# A minibinder for a Bacteroidales nucleotidyltransferase domain

A tyrosine projects from one of the target's helices, where the start of the binder gathers around it. The target is a nucleotidyltransferase domain-containing protein from Bacteroidales, and the binder is a helical protein of 74 residues. All structures and binding changes here come from computation, with nothing measured at the bench.

Target sequence: MRHQQVINQIRQLLKRVVPEAEVILYGSQARGDAQNESDIDLLILINDKVLTPEYEHTIIRALYELEVASGVIISPIIMSHQQWNNRPFHTPFSINIMNEGVIL

Starting binder: MEEYFKILLILYFGLRSGDEKEKEEGVKYAANRAIKTRDKFLARKVKKYYEVLVDEGLGEDFEPLMEKVEEVLR

The predicted pose of the binder on its target:
Amino acid sequence: MRHQQVINQIRQLLKRVVPEAEVILYGSQARGDAQNESDIDLLILINDKVLTPEYEHTIIRALYELEVASGVIISPIIMSHQQWNNRPFHTPFSINIMNEGVIL
Amino acid sequence: MEEYFKILLILYFGLRSGDEKEKEEGVKYAANRAIKTRDKFLARKVKKYYEVLVDEGLGEDFEPLMEKVEEVLR
Repeated sequence: MRHQQVINQIRQLLKRVVPEAEVILYGSQARGDAQNESDIDLLILINDKVLTPEYEHTIIRALYELEVASGVIISPIIMSHQQWNNRPFHTPFSINIMNEGVIL
Repeated sequence: MEEYFKILLILYFGLRSGDEKEKEEGVKYAANRAIKTRDKFLARKVKKYYEVLVDEGLGEDFEPLMEKVEEVLR
């Protein structure tokens, strides 16, 4: 898997910043067909009662700082479990995560 | 890099809003900034989050704009 060192850093960072989150890697990194330029795509699921705009901003800031330090593009999508469960299942985004998502 | 991060926040939180107009405006704003500055990091972010916008049934008219974003990546 390409960028494995950065993925490991993401795992450790998010365990510190959002220890309760379920973090799902998806996209080319999860499929195993990533190229050197491939982004790291993350779905971050958080408890409905904890997720606030301020908390989301903190997570985005932390991942942005790692993106700058590593030179690897990290693209998070943060939502609550309720928000995720309420999305339609037929979209490419939902299908890709359901079929290929890897829990970090 | 403060300018990049501010644009990223506009893009991301626009997309996370419950308002279709705000979602589209965020993507459009970030795309235009990426094109103007030729910022490859921003262009890749725009490309990624545009996919989410399209997944939600929005951004139909953005194809010419996104072609210009793609040119930044070449």

The binder's first helix lies along the target helix bearing E56, I60 and that tyrosine, Y64. Its third helix crosses the target's I74–M79 strand and nearby loops. Each variant is built on the incumbent, the best design so far, and displaces it only if predicted to bind better.

## The target's helix and neighboring strand

Y12R, in the first helix, is predicted to perform far below the incumbent. The binder's tyrosine packs against target E56 and I60 and hydrogen-bonds to E56 and the I78 backbone. The arginine variant has no reliable pose, though a charged group may be hard to accommodate in this partly greasy spot.

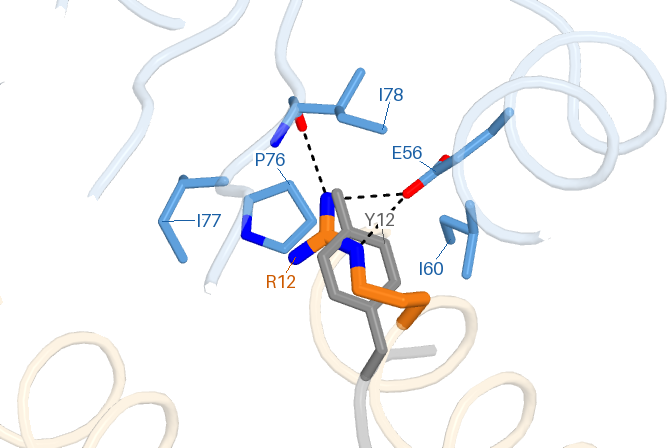
Y12R beside target E56, I60 and I78, with the old side chain gray, the new one orange and target residues blue. In every panel, a dashed line is a polar contact in that particular model; the text follows the consensus of the predictions, so the two can differ.

F13Y, next door, is modelled as a worse binder than the incumbent. Phenylalanine rests on target E56 and H57. Tyrosine hydrogen-bonds to the target's P53 backbone but stops packing on H57, and binder Y12 loses its hold on E56. The hydroxyl seems to disturb the fit more than its bond repays.

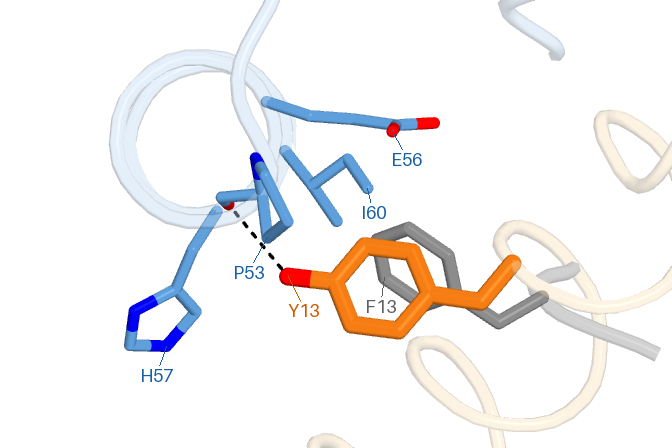
F13Y with target P53, E56, H57 and I60.

With L8M and Y49T together, the binder is expected to hold the target much more loosely. L8, in the first helix, only grazes target Y64, while Y49, in the third, bonds to the target's P76 backbone and packs on I77. No dependable pose emerges. Threonine is probably too short to reach the strand, but the effects of the two replacements cannot be separated.

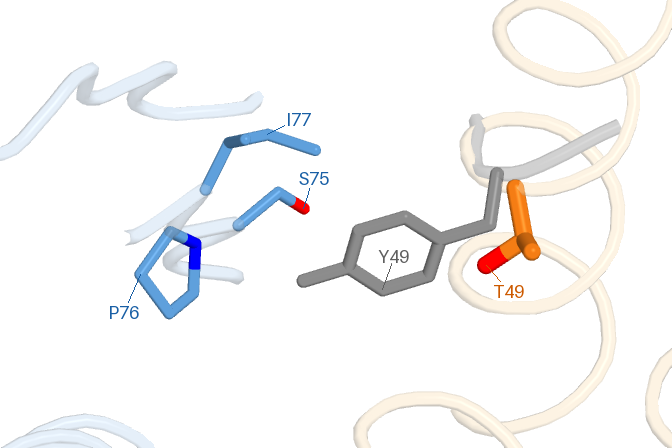
Y49T laid onto the earlier design's pose, near target S75, P76 and I77.

The affinity of R16Q is estimated to be close to the incumbent's. This first-helix arginine forms a salt bridge with target E56, packs on M79, and hydrogen-bonds to Q83 and the I78 backbone. Glutamine still bonds to E56 and I78, suggesting that these polar links matter more than the charge.

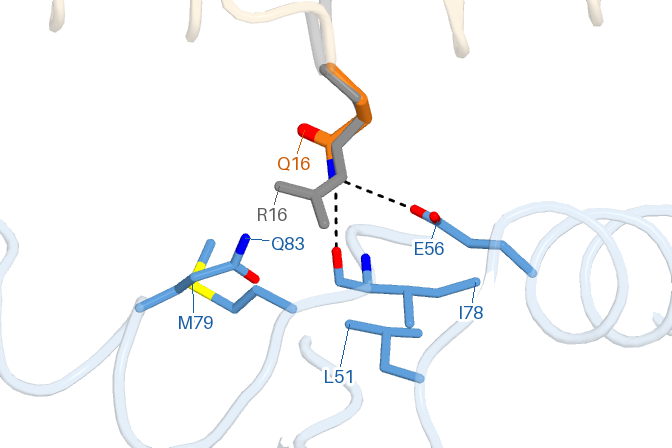
R16Q with target E56, I78, M79 and Q83.

The Y4R form is predicted to grip the target more tightly, and becomes the incumbent. Near the start of the first helix, arginine keeps the old tyrosine's packing on target Y64 but gives up its hydrogen bond to E67. Binder F13 gains packing on target I60, and binder F41 on Y64. The benefit may come from this resettling, or from added positive charge near an acidic surface.

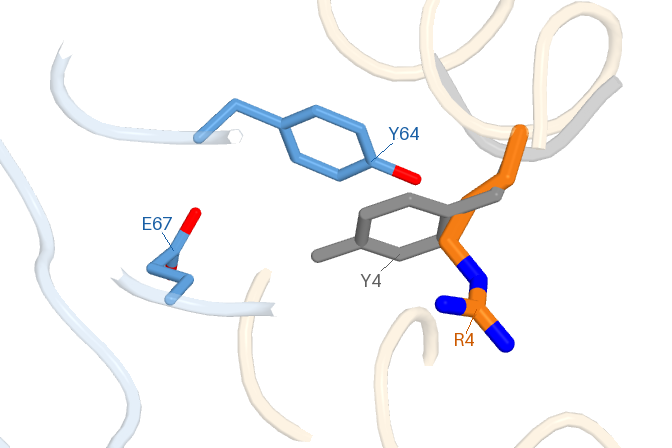
Y4R beside target Y64 and E67.

For Y12M with K45T, computed affinity is far below that of the new incumbent. Methionine packs on target I60, I77 and I78 but cannot make the tyrosine's hydrogen bonds. In the third helix, K45 forms a salt bridge with target E67 and bonds to the I74 backbone, whereas threonine hardly reaches S75. The binder shifts, and its R4 leaves Y64 for the lysine's former partners. Either replacement could be responsible.

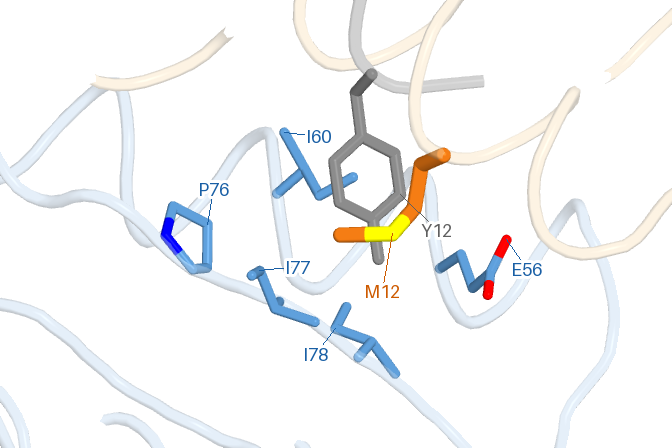
Y12M with target E56, I60, I77 and I78.

## The third helix and the acidic patch

V54A is predicted to perform like the incumbent. Neither valine nor alanine makes lasting contact with the target from this third-helix position, which plausibly explains the indifference.

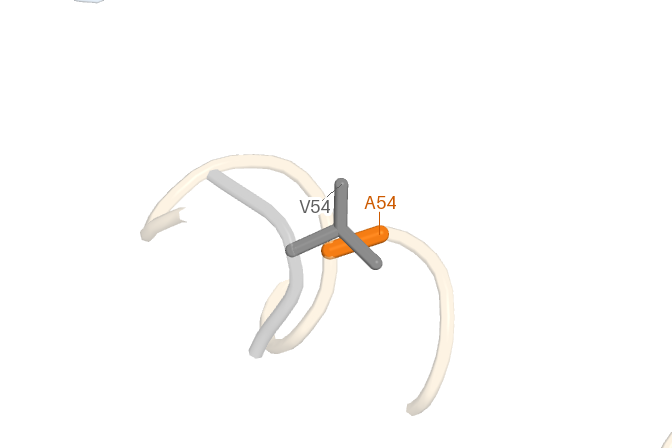
V54A, with no target residue near enough to draw.

K45E is modelled as a far worse binder and yields no trustworthy pose. Glutamate would face the like charge of target E67, and it cannot donate the lysine's hydrogen bond to the I74 backbone. As a lone replacement, it gives direct evidence that this position is sensitive.

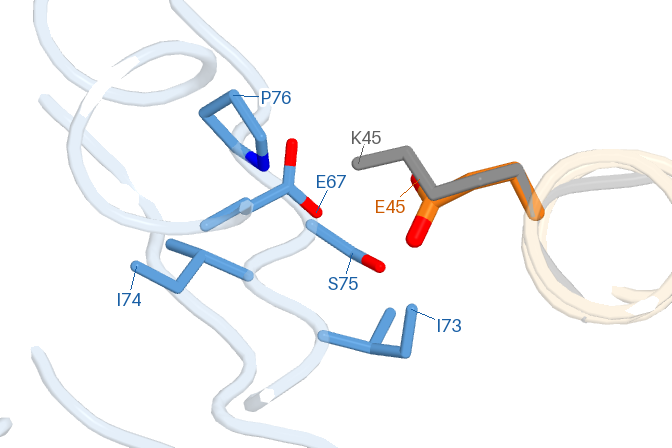
K45E laid onto the earlier design's pose, near target E67, I73 and I74.

With R44K, the binder is expected to hold the target as before. Arginine reaches into a target loop, bonding to the E37 backbone and pairing with D39, and also packs on I73. Lysine retains only the packing, so the loop contacts appear dispensable.

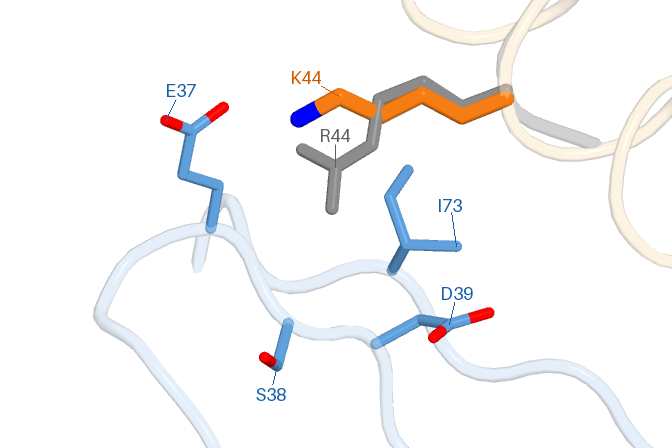
R44K with target E37, D39 and I73.

The affinity of R4M with K45Q is estimated to be much lower than the incumbent's. Methionine still packs on target Y64, but glutamine trades the lysine's links to E67 and I74 for a bond to the P76 backbone. The pose shifts and binder Y12 loses its hydrogen bonds. Losing the lysine is the likelier cause, given K45E, although R4M may contribute.

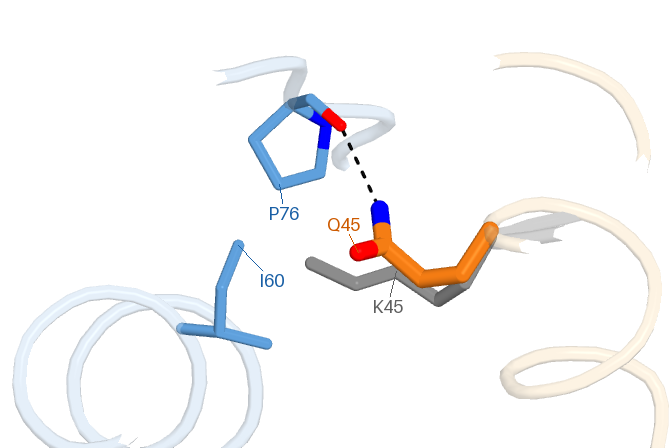
K45Q near target I60 and P76, with the old binder laid onto the new pose.

## Around the target's E56 and along the strand

F13Y, now on the R4 background, is again predicted to grip less tightly. Here phenylalanine packs against target P53, E56, H57 and I60. Tyrosine bonds to the P53 and H57 backbone but packs only on E56. Polar contacts seem a poor exchange for broad nonpolar cover.

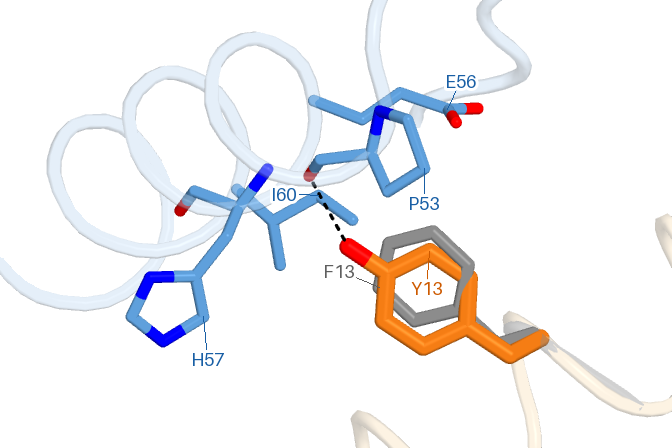
F13Y with target P53, E56, H57 and I60.

For F13K, computed affinity is lower than the incumbent's. Lysine merely brushes target E56, forming no salt bridge, and the ring's packing disappears. Binder Y12 and R16 also lose their bonds to the target's I78 backbone. Together with F13Y, this points to a preference for a nonpolar ring.

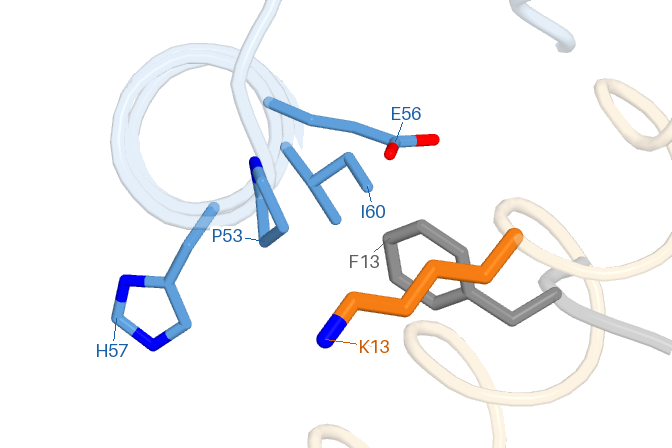
F13K with target P53, E56, H57 and I60.

K48H, in the third helix, is predicted to match the incumbent. Lysine packs and forms a salt bridge with target D41. Histidine gives up the bridge, packs on Y26, D41 and S75, and hydrogen-bonds to Y26. These gains may offset both the lost bridge and the hydrogen bonds that binder Y12 and R16 shed elsewhere.

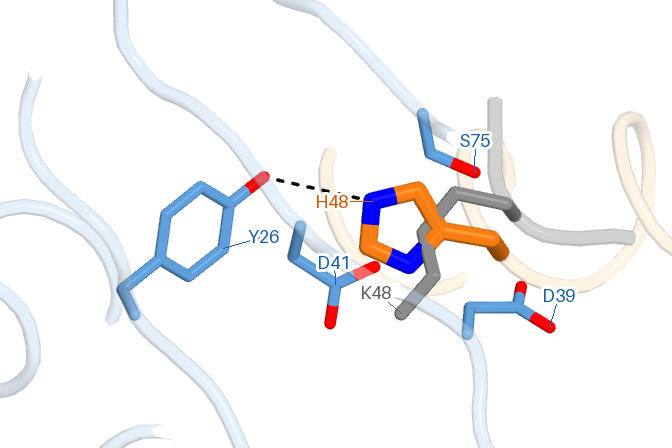
K48H with target Y26, D41 and S75.

E2S with Y12A is modelled as about as good a binder as the incumbent. Serine, at the head of the first helix, loses the salt bridge to target R61, and alanine keeps only the packing on I60. Binder L9, L15 and R16 find new packing on target I60, I77 and L51, respectively, which may compensate. The tyrosine is thus not essential, at least alongside E2S.

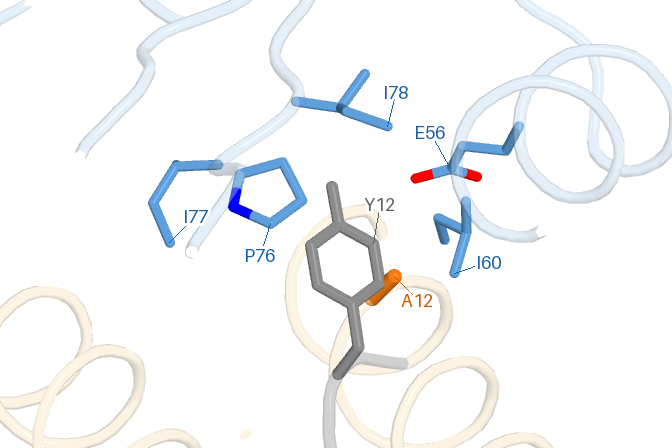
Y12A with target E56, I60 and I78.

## The first helix, from target Y64 to Q83

With L8V, the binder is expected to hold the target about as firmly as before. In the incumbent, leucine packs on target Y64, while the shorter valine only skims it. That contact seems to add little.

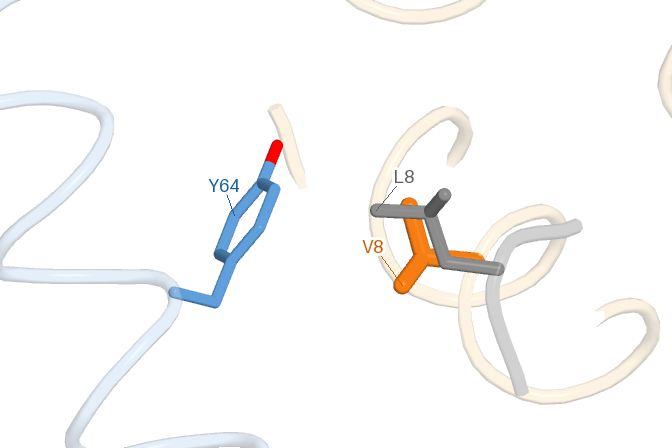
L8V beside target Y64.

The affinity of R16L is estimated to be far below the incumbent's. Leucine makes only glancing contact with target E56, I78 and Q83, and the arginine's polar links vanish. Binder Y12 also loses its bond to E56. Since glutamine is tolerated, the likely deficit is a side chain able to donate hydrogen bonds.

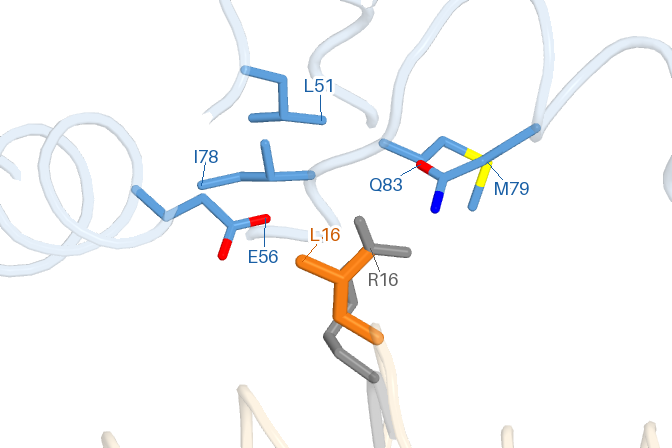
R16L with target E56, I78, M79 and Q83.

The form carrying M1R and R16E is predicted to grip far less tightly. At the binder's tip, arginine preserves the backbone bond and packing with target Y64 but loses packing on V68. Glutamate at position 16 puts a negative charge against target E56 and lacks the arginine's hydrogen bonds. That fits the R16L result, though M1R is not tested separately.

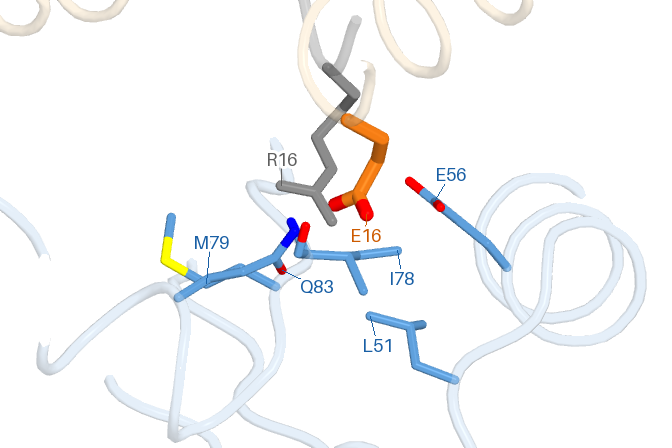
R16E with target E56, I78, M79 and Q83.

For Y12P, computed affinity is far lower than the incumbent's. Proline packs only on target I60, and binder R16 loses contact with M79 and Q83. Alanine keeps just as little of the tyrosine's contact without a penalty, so the probable cause is proline's distortion of the helix.

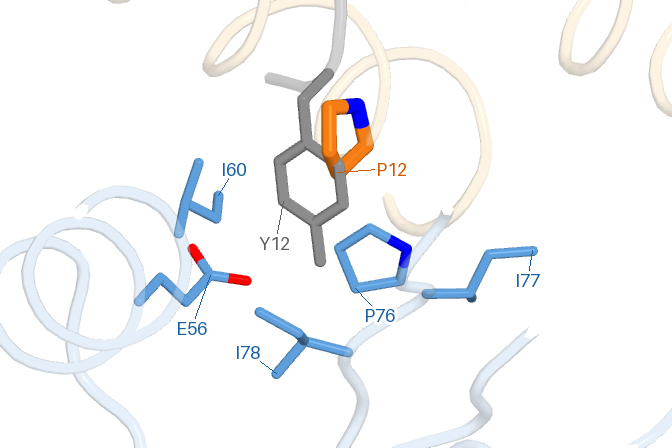
Y12P with target E56, I60 and I78.

## The binder's tip and the target's sheet

M1S with K48F is predicted to outperform the incumbent, and takes its place. Serine keeps the backbone bond to target Y64 while shedding methionine's packing on Y64 and V68. Phenylalanine gives up the salt bridge to target D41 and lies across D41, S75 and I77. The ring's wider packing is a plausible source of the gain, but neither replacement is tested alone.

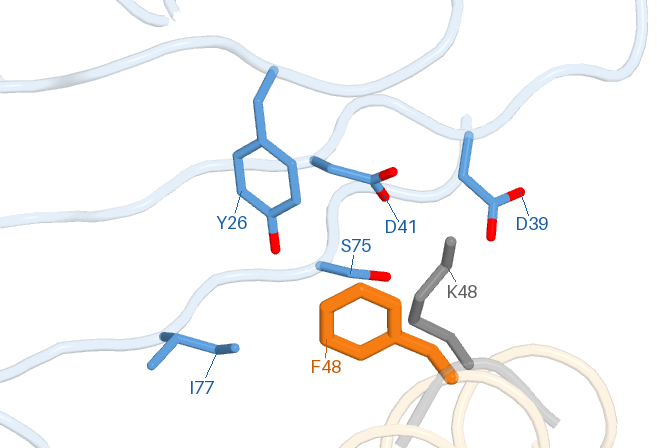
K48F with target D41, S75 and I77.

## The interface as a whole

The best design overall carries M1S, Y4R and K48F. It is predicted to bind far better than the starting design, and its modelled interface is a confident one.

Final binder: SEERFKILLILYFGLRSGDEKEKEEGVKYAANRAIKTRDKFLARKVKFYYEVLVDEGLGEDFEPLMEKVEEVLR

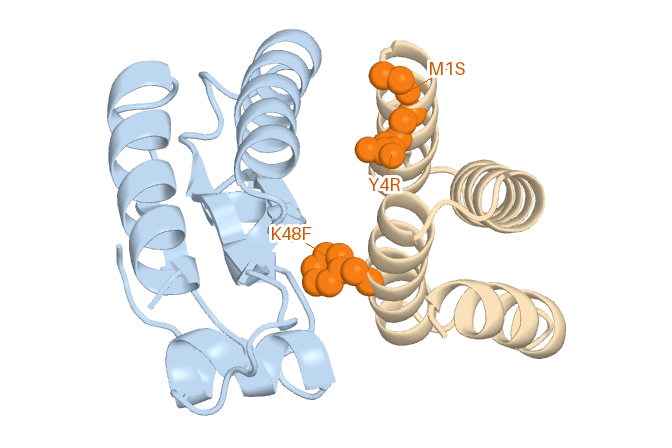
The final complex, with the target pale blue, the binder pale orange and side chains that differ from the start as orange spheres.

The predictions favor a binder that combines nonpolar cover of the target's helix with hydrogen bonds to the backbone of the adjacent strand. Binder position 13 does best as phenylalanine, spanning target P53 to I60. Position 16 favors a long hydrogen-bond donor, arginine or glutamine, facing E56 and I78. Position 45 favors lysine, linking E67 to the I74 backbone. Arginine is preferred to tyrosine at position 4, beside Y64, and phenylalanine suits position 48 over the sheet, at least when paired with S1.

Binder Y49 is worth keeping, although it is changed only in a pair. Binder F5, F41 and D55 also make extensive contacts but are untested. Positions 8, 44 and 54 accept conservative replacements, and position 12 accepts alanine alongside E2S.

The predictions argue against arginine or proline at position 12, tyrosine or lysine at 13, leucine at 16, and acidic side chains facing the target's E56 or E67.